Side-chain substitutions in a nanobody against an anti-sigma factor antagonist

The target was the anti-sigma factor antagonist from Nitrospirota.

Target sequence: MQVSERQEGDATIVKLEGRFDFANRRVFKDTIDRVQSSSSQRVILDLEGVSFVDSSALGLLVIAHQQFKTRQQRLSLAHPQPYVRQVLELANVPKMIPVYSTVREAVAAAGEAMTAVR

Starting nanobody, numbered sequentially rather than by an antibody scheme: QVQLVESGGGLVQPGGSLRLSCAASGSISSIDIIGWYRQAPGEQRESVASMFSSGFALYADSVKGRFTISRDNAKNTVALQMNSLKPEDTAVYYCHALIIRPDPPPQYWGQGTQVTVSS

This is the structural model for those sequences.
């Protein structure tokens, strides 16, 4: 799994490419820890390049969400391909972590967190 | 194929406790997520608690701190310990299993067990 980062507005975009699975758990965890130590209040996972997820990846997303929430940072997901979108929906991930069709929508919606209770 | 059979439902007073159990059989090694949904009359079925094959558990906000999901691999069962029950917890509780694979991910449901919280 390849990981790249960019800044877009006040959001950090983390792009994942390839398989998001148990074998890649350390790459993901190290990325989240690194991004969390930055000053960015908003983190968006770009899933456009993700071809596969397993139950380990879903658990890692939930853990990452809780880690960011504890530090008053926001995690959201963007641009899942059809298979990954279906898995996220069946696992009820969207009920906890916001999921957007595009990165652009996720960046625009990141300001909506101003109405959330700290 | 996976078969799920729930047990442990019943009538309980507010503040009481119940333990639901779900016995799984068939191709259970393939299950990636197993957990509990509930449905109150006139409402949509909602997720209550789930356990991933990694051991990670996910809870609805309305039950956090009161409900605990656990797995007994020796008995091929998953349990839901429900403490500090409230009238709004009244529902039919369903065991649910998901297998993560293409075309489409298979889902399995139990028949449900009634939980009634009333004084």
């Amino acid at each position: 799994m390849q990981v790249s980062e960019r800044q877009e507005g006040d959001a950090t975009i983390v792009k994942l490419e390839g398989r998001f699975d148990f074998a890649n758990r350390r790459v993901f965890k190290d990325t989240i820890d690194r991004v969390q130590s930055s000053s960015s209040q908003r983190v968006i996972l770009d899933l456009e390049g993700v071809s596969f997820v397993d139950s380990s990846a879903l658990g890692l997303l939930v853990i990452a969400h809780q880690q960011f929430k504890t530090r008053q940072q926001r995690l959201s997901l963007a641009h899942p391909q059809p298979y990954v979108r279906q898995v996220l929906e069946l696992a009820n991930v969207p009920k906890m972590i916001p999921v957007y069709s595009t990165v652009r929508e996720a960046v625009a919606a990141a300001g909506e967190a101003m109405t959330a209770v700290r | 194929q996976v078969q799920l059979v729930e047990s442990g439902g019943g009538l309980v007073q507010p503040g009481g406790s119940l333990r639901l159990s779900c016995a799984a059989s068939g191709s259970i090694s393939s299950i990636d997520i197993i957990g509990w949904y509930r449905q109150a009359p006139g409402e949509q079925r909602e997720s209550v608690a789930s356990m991933f094959s990694s051991g990670f558990a996910l809870y609805a906000d309305s039950v956090k701190g009161r409900f605990t999901i656990s797995r007994d691999n020796a008995k091929n069962t998953v349990a839901l310990q429900m403490n500090s029950l409230k009238p709004e917890d009244t529902a039919v509780y369903y065991c649910h299993a998901l297998i993560i694979r293409p075309d489409p991910p298979p889902q399995y449901w139990g028949q449900g067990t009634q939980v009634t919280v009333s004084s």

Binding was never measured, so every structure and outcome here is a computed prediction.

Trial 1. The binder received proline in place of Leu98, a CDR3 residue that rested against target Leu90. The substitution was predicted to be severely damaging relative to the starting design, which remained the reference, meaning the best design so far. The variant could not be placed reliably on the target. Proline probably removed a hydrophobic contact and, lacking a backbone NH, may have distorted the base of the loop.

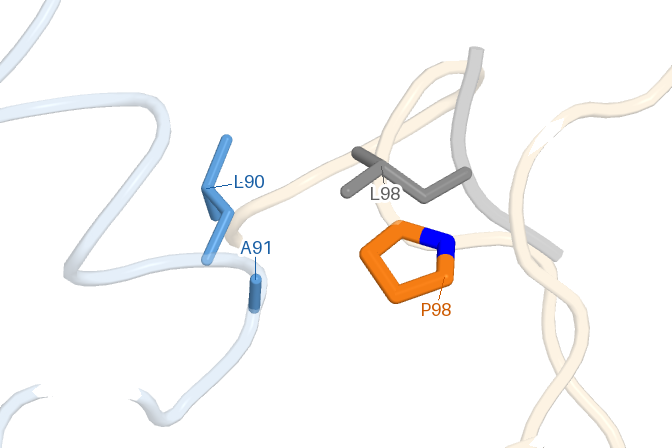
Proline (orange, new) in place of Leu98 (gray, old), overlaid on the reference pose beside target Leu90 and Ala91 (blue). These views use one predicted model apiece and draw its polar contacts as dashes; the discussion ignores those that don't recur across predictions.

Trial 2. Phenylalanine in place of Leu98 was combined with threonine in place of Pro102, both in CDR3. The leucine had contacted target Leu90, and the proline had grazed target Tyr83. The pair was predicted to be tolerated, without a gain, and was not kept. Phe98 reached target Ala91 as well as Leu90, and binder Asp103 and Pro105 met Tyr83, but framework Tyr37 lost its hydrogen bond to target Asn92. These changes may have cancelled out.

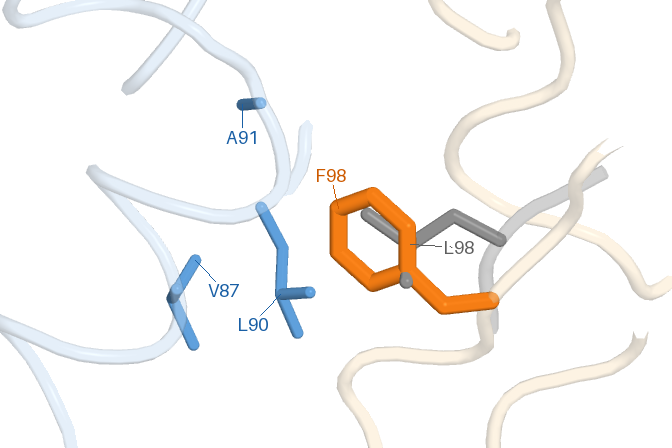
Phenylalanine in place of Leu98, with target Val87, Leu90 and Ala91.

Trial 3. In CDR2, aspartate was put in place of Phe52, whose ring lay against target Leu58 and Gly59. Predicted affinity was much lower, and no dependable pose emerged. Glycine leaves a helix surface open for a large side chain to cover, and a short, charged carboxylate was probably ill suited to this nonpolar patch.

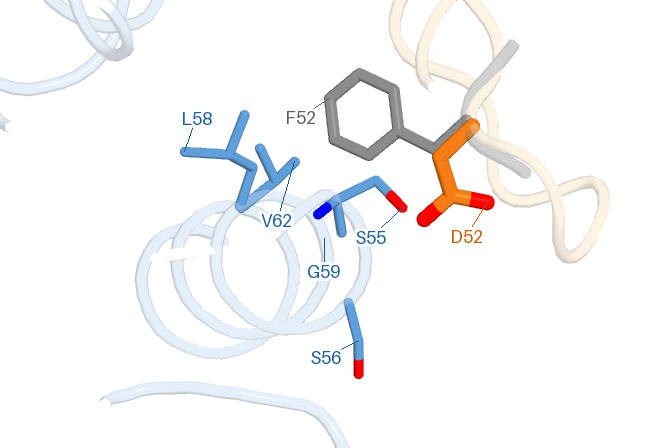
Aspartate in place of binder Phe52, overlaid on the reference pose with target Ser55, Ser56, Leu58, Gly59 and Val62.

Trial 4. The binder took leucine in place of Phe52, which covered target Leu58 and Gly59, and tyrosine in place of Leu98, which touched target Leu90. This variant came out behind in the prediction, with its position on the target uncertain. Losing the flat ring at 52 or burying a hydroxyl at 98 could have been responsible, but neither was tested alone.

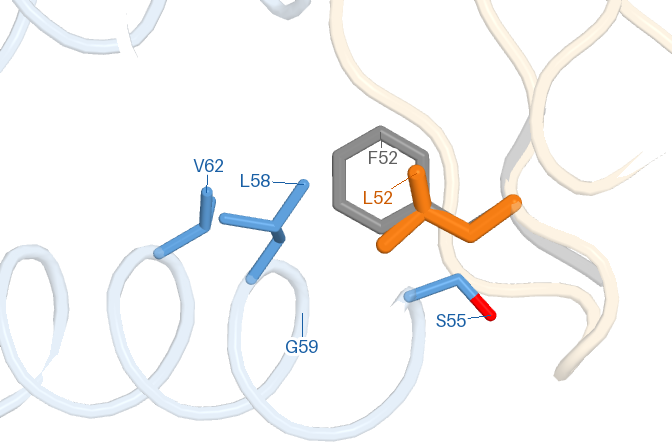
Leucine in place of binder Phe52, overlaid on the reference pose with target Ser55, Leu58, Gly59 and Val62.

Trial 5. CDR3 received tyrosine in place of Asp103, which had no consistent target contact, and arginine in place of Pro104, which brushed target Gln86. Predicted affinity was essentially unchanged, so the reference stood. Tyr103 only grazed target Tyr83, and Arg104 found no lasting partner. The backbone of binder Arg101 gained a hydrogen bond to Tyr83 and binder Pro102 met target Phe52, while binder Pro105 lost its packing against Gln86. Both substituted positions appeared peripheral.

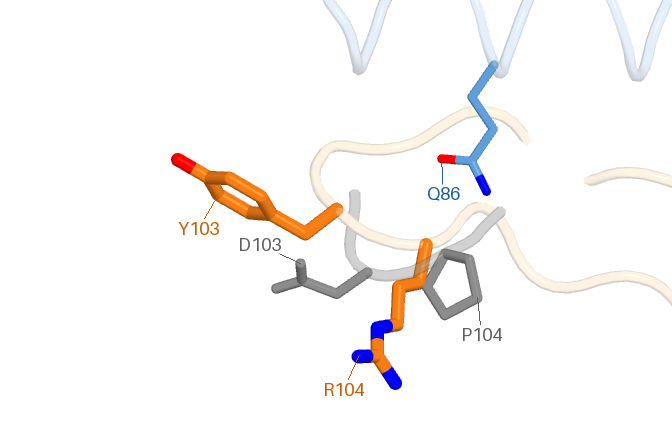
Tyrosine in place of Asp103 and arginine in place of Pro104, with target Gln86.

Trial 6. Glutamine was tried in place of binder Phe52, the ring over target Leu58 and Gly59. It was predicted to impair binding and gave no trustworthy pose. Because glutamine is neutral, charge alone probably did not explain the earlier aspartate result. The patch seemed to need a broad hydrophobic partner.

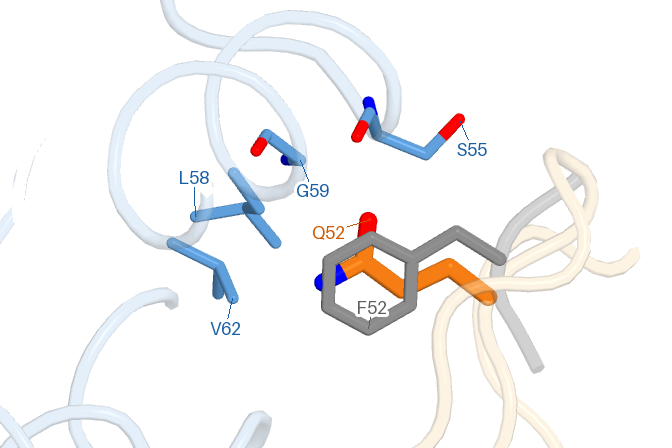
Glutamine in place of binder Phe52, with target Ser55, Leu58, Gly59 and Val62.

Trial 7. Tryptophan went in place of Pro102, in light contact with target Tyr83 from CDR3. The substitution was predicted to be neutral and was not retained. The large indole also only skimmed Tyr83, although that tyrosine gained a backbone hydrogen bond from binder Ile100 and contact with binder Asp103. Additional contacts thus did not guarantee a better prediction.

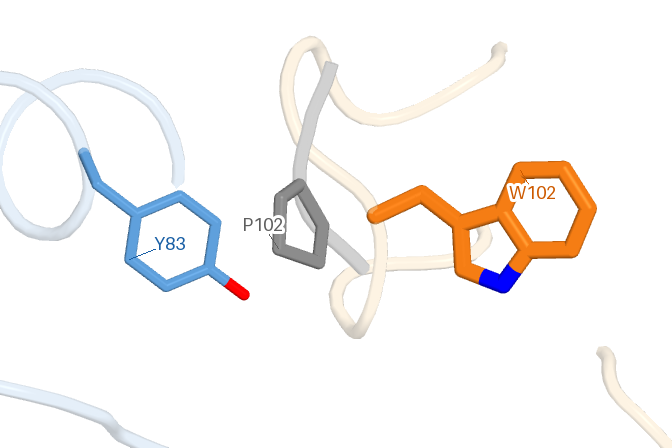
Tryptophan in place of Pro102, with target Tyr83.

Trial 8. Methionine in place of binder Leu58, a CDR2 residue against target Met96, was paired with glycine in place of Asp103, which had no steady partner. The pair was predicted to improve binding and became the reference. Met58 still touched Met96, and Gly103 brushed target Tyr83. Binder Ile100 now reached target Phe52, while Tyr83 gained packing from binder Pro105 and a hydrogen bond with the binder's Arg101 backbone. Flexible methionine may have fitted better, or glycine may have let CDR3 settle; the trial did not separate them.

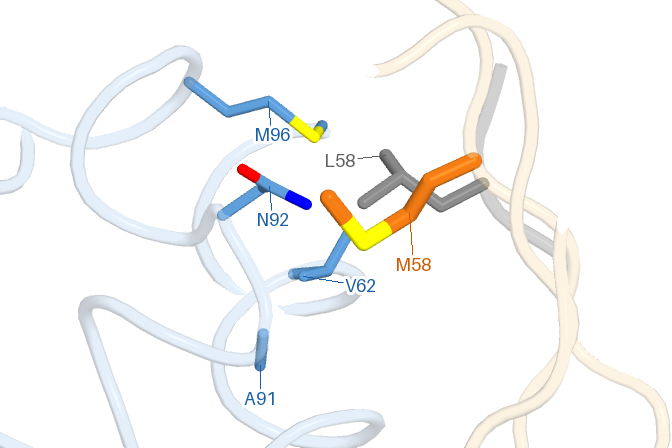
Methionine in place of binder Leu58, with target Val62, Ala91, Asn92 and Met96.

Trial 9. CDR2 received valine in place of Phe56, which in the new reference lay against target Val62 and Ile63. Predicted affinity was higher, and valine was carried forward. Val56 held both contacts and added target Gly59, although binder Pro105 no longer pressed on target Tyr83. A compact, branched side chain probably sat more closely against this helix than the ring had.

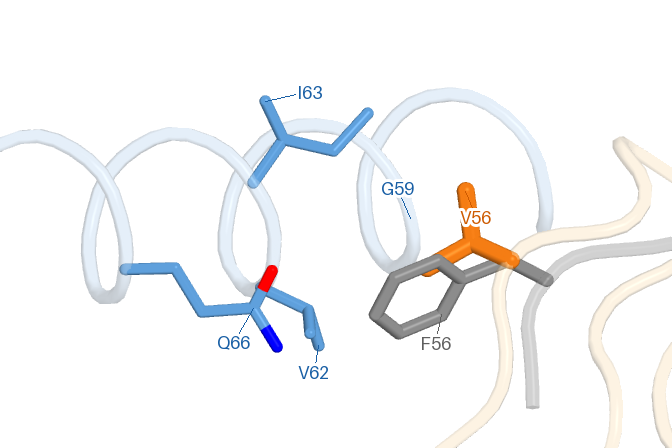
Valine in place of Phe56, with target Gly59, Val62, Ile63 and Gln66.

Trial 10. Threonine in place of Ser54 accompanied leucine in place of Ala57. These CDR2 residues had made only glancing contact with target Gly59 and Val62, respectively. The variant came out ahead in the prediction and became the reference. Thr54 settled against target Ser56, whereas Leu57 still only grazed Val62. Threonine's extra methyl group offered a plausible explanation, though a contribution from leucine could not be excluded.

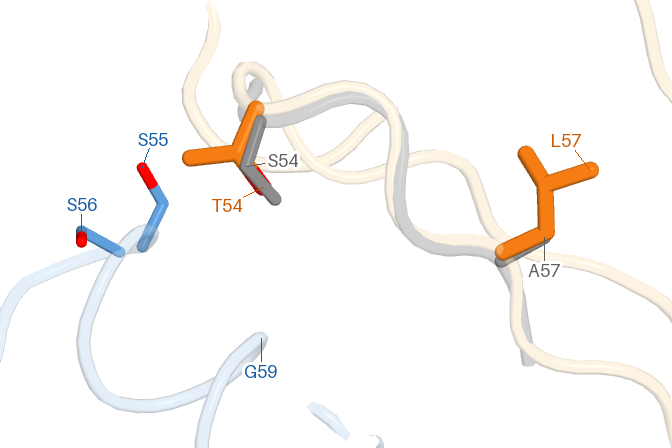
Threonine in place of Ser54 and leucine in place of Ala57, with target Ser55, Ser56 and Gly59.

Trial 11. CDR3 took aspartate in place of Gly103, which brushed target Tyr83 and Gln86, and alanine in place of Pro105, which rested on target Gln86 and Leu90. Together they were predicted to destabilize the complex greatly. Asp103 just reached Tyr83, and Ala105 kept only a faint contact with Leu90. Losing proline's packing and rigidity seemed the likelier cause, but restoring aspartate may also have undone a benefit of glycine.

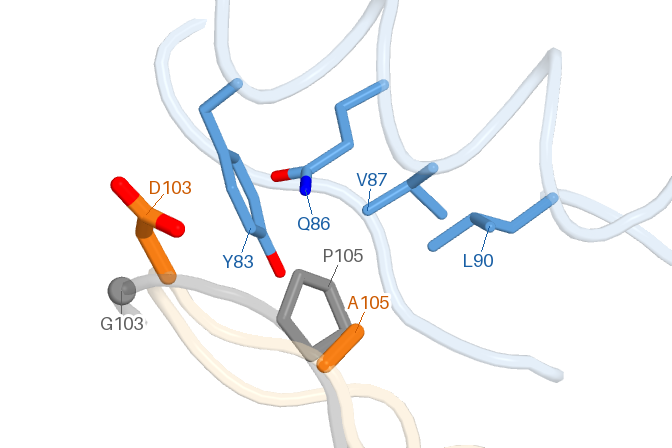
Alanine in place of Pro105 and aspartate in place of Gly103, with target Tyr83, Gln86, Val87 and Leu90.

Trial 12. Aspartate in place of Leu98, the partner of target Leu90, came with leucine in place of Gly103, which lightly touched target Tyr83 and Gln86. The variant fell far behind in the prediction, and its binding mode was unresolved. A charge beside nonpolar Leu90 was probably costly, although the substitution at 103 may have added to the loss.

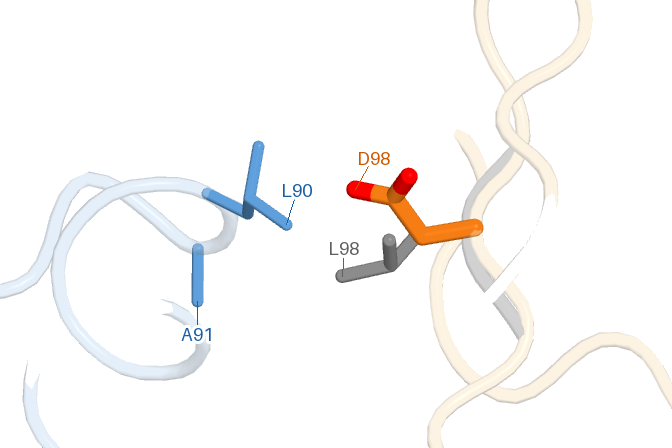
Aspartate in place of Leu98, overlaid on the reference pose with target Leu90 and Ala91.

Trial 13. The binder received leucine in place of Met58, which by now contacted target Val62, Asn92 and Met96, and aspartate in place of Pro104, which skimmed target Gln86. Predicted affinity was lower. Binder Leu58 retained only Met96, and Asp104 had no stable contact. This suggested that methionine's longer reach mattered, though the aspartate could have shared responsibility.

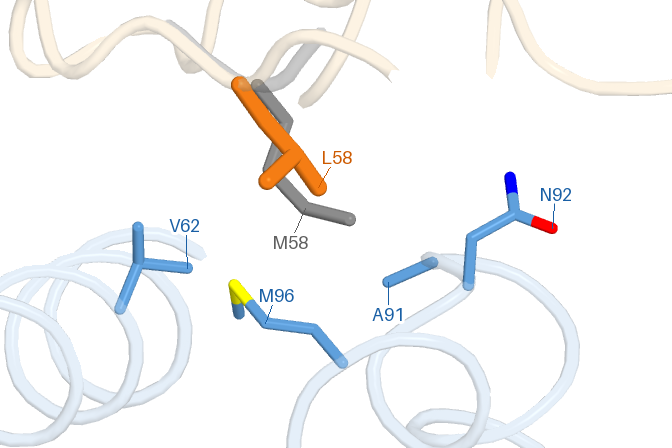
Leucine in place of Met58, with target Val62, Ala91, Asn92 and Met96.

Trial 14. Leucine was put in place of both Thr54, which lay against target Ser56, and Gly103, which grazed target Tyr83 and Gln86. The combination was predicted to be damaging. Leu54 contacted target Leu60 instead, and Leu103 leaned on Tyr83. Binder Ser53, Leu98 and Ile100 gained packing against target Ser55, Ala91 and Leu58, respectively, but the backbone hydrogen bond from binder Arg101 to Tyr83 disappeared. The added bulk may have disturbed a better fit at either site.

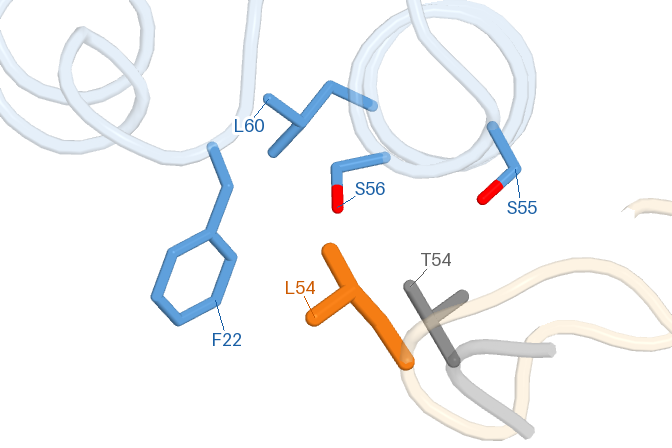
Leucine in place of Thr54, with target Phe22, Ser55, Ser56 and Leu60.

Trial 15. Histidine in place of Asp32, a CDR1 residue that touched and hydrogen-bonded to target Ser55, was combined with arginine in place of Leu98, beside target Leu90. The pair was predicted to impair binding, and the nanobody adopted a different pose. Arg98 hydrogen-bonded to the backbone of Ser55, while His32 scarcely reached target Asn92. Removing a polar and a hydrophobic anchor together probably disfavored the original arrangement.

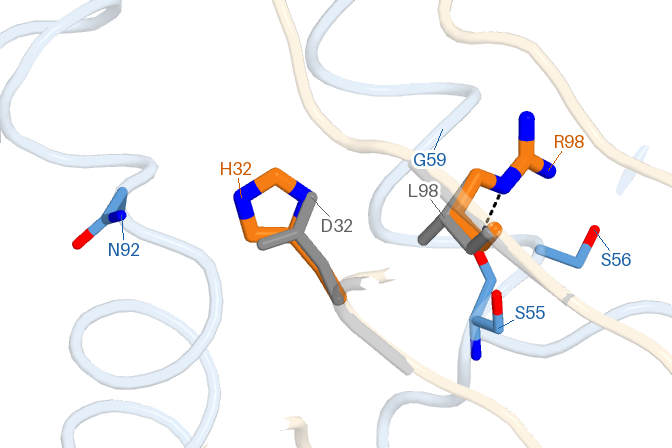
Arginine in place of Leu98 and histidine in place of Asp32, with the earlier binder overlaid on the new pose near target Ser55, Ser56, Gly59 and Asn92.

Trial 16. Isoleucine was tried in place of Leu57, a CDR2 residue in marginal contact with target Val62. Predicted affinity stayed about level, and leucine was retained. Ile57 made no persistent target contact, suggesting that the branching of this side chain mattered little.

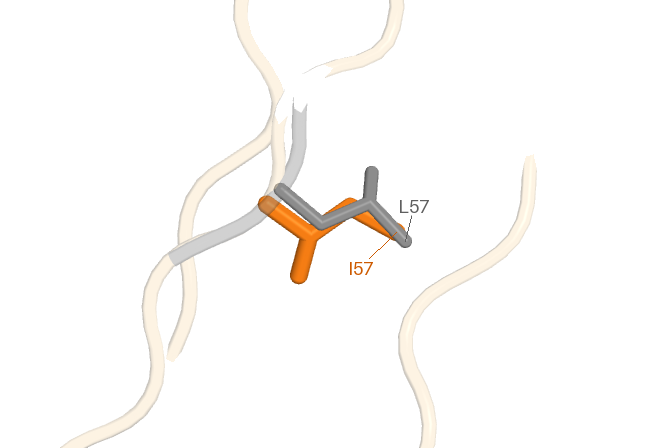
Isoleucine in place of Leu57, with no target residue near enough to be drawn.

Trial 17. CDR2 took tyrosine in place of Phe52, which covered target Leu58, Gly59 and Val62, and aspartate in place of Ser53, which hydrogen-bonded to target Ser55. The pair was predicted to be tolerated but did not displace the reference. Tyr52 kept the first two contacts, lost Val62 and hydrogen-bonded to the backbone of target Ala91. Asp53 preserved the bond to Ser55, while binder Asp32 lost its own. Keeping an aromatic ring probably preserved the essential packing.

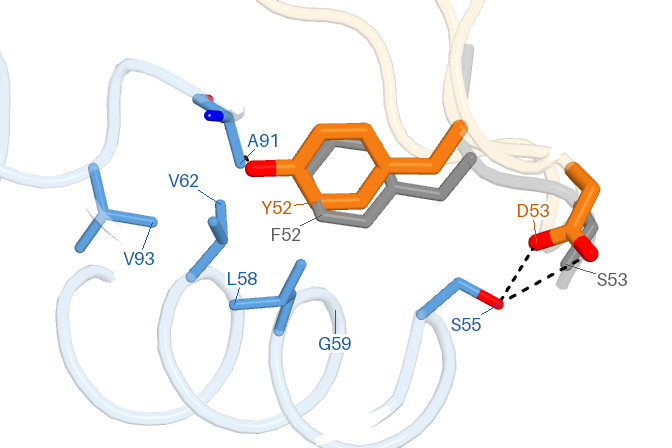
Tyrosine in place of binder Phe52 and aspartate in place of Ser53, with target Ser55, Leu58, Gly59, Val62, Ala91 and Val93.

The best design overall was the reference from trial 10, which came out far ahead of the starting nanobody in the prediction and had a confidently modelled interface. It carried Thr54, Val56, Leu57, Met58 and Gly103.

Final sequence: QVQLVESGGGLVQPGGSLRLSCAASGSISSIDIIGWYRQAPGEQRESVASMFSTGVLMYADSVKGRFTISRDNAKNTVALQMNSLKPEDTAVYYCHALIIRPGPPPQYWGQGTQVTVSS

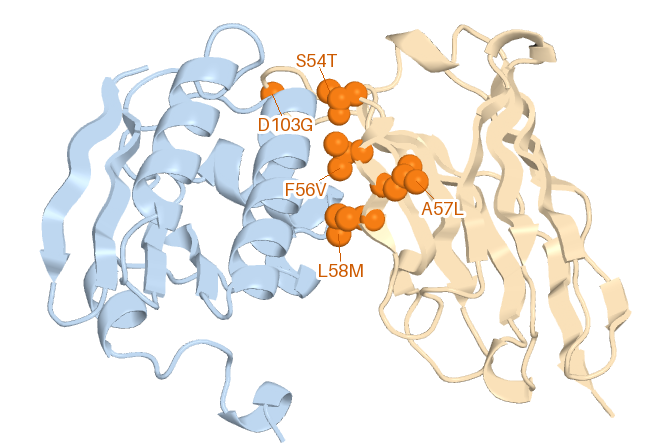
The final complex, with the target pale blue, the binder pale orange and the side chains that differ from the start as orange spheres.

Overall, the predictions favored well-fitted hydrophobic cover for two helical stretches of the target. Along target Leu58 to Ile63, they preferred an aromatic ring at binder position 52 and a compact valine at 56. The favored design also had methionine at 58, spanning target Val62, Asn92 and Met96, threonine at 54 and glycine at 103, although each arrived in a pair of substitutions. At target Gln86 to Ala91, the predictions favored nonpolar packing by binder Leu98 and Pro105, supported by the unvaried Ile33, Ile100 and Gln107. Modelled hydrogen bonds linked binder Asp32 and Ser53 to target Ser55, framework Tyr37 and Ser47 to target Asn92, and the binder's Arg101 backbone to target Tyr83.

The predictions argued most directly against aspartate or glutamine at binder position 52 and proline at 98. Paired substitutions also cast doubt on a charge at 98, alanine at 105 and leucine at 54 or 103, while larger side chains at 102 and 104 brought no predicted advantage.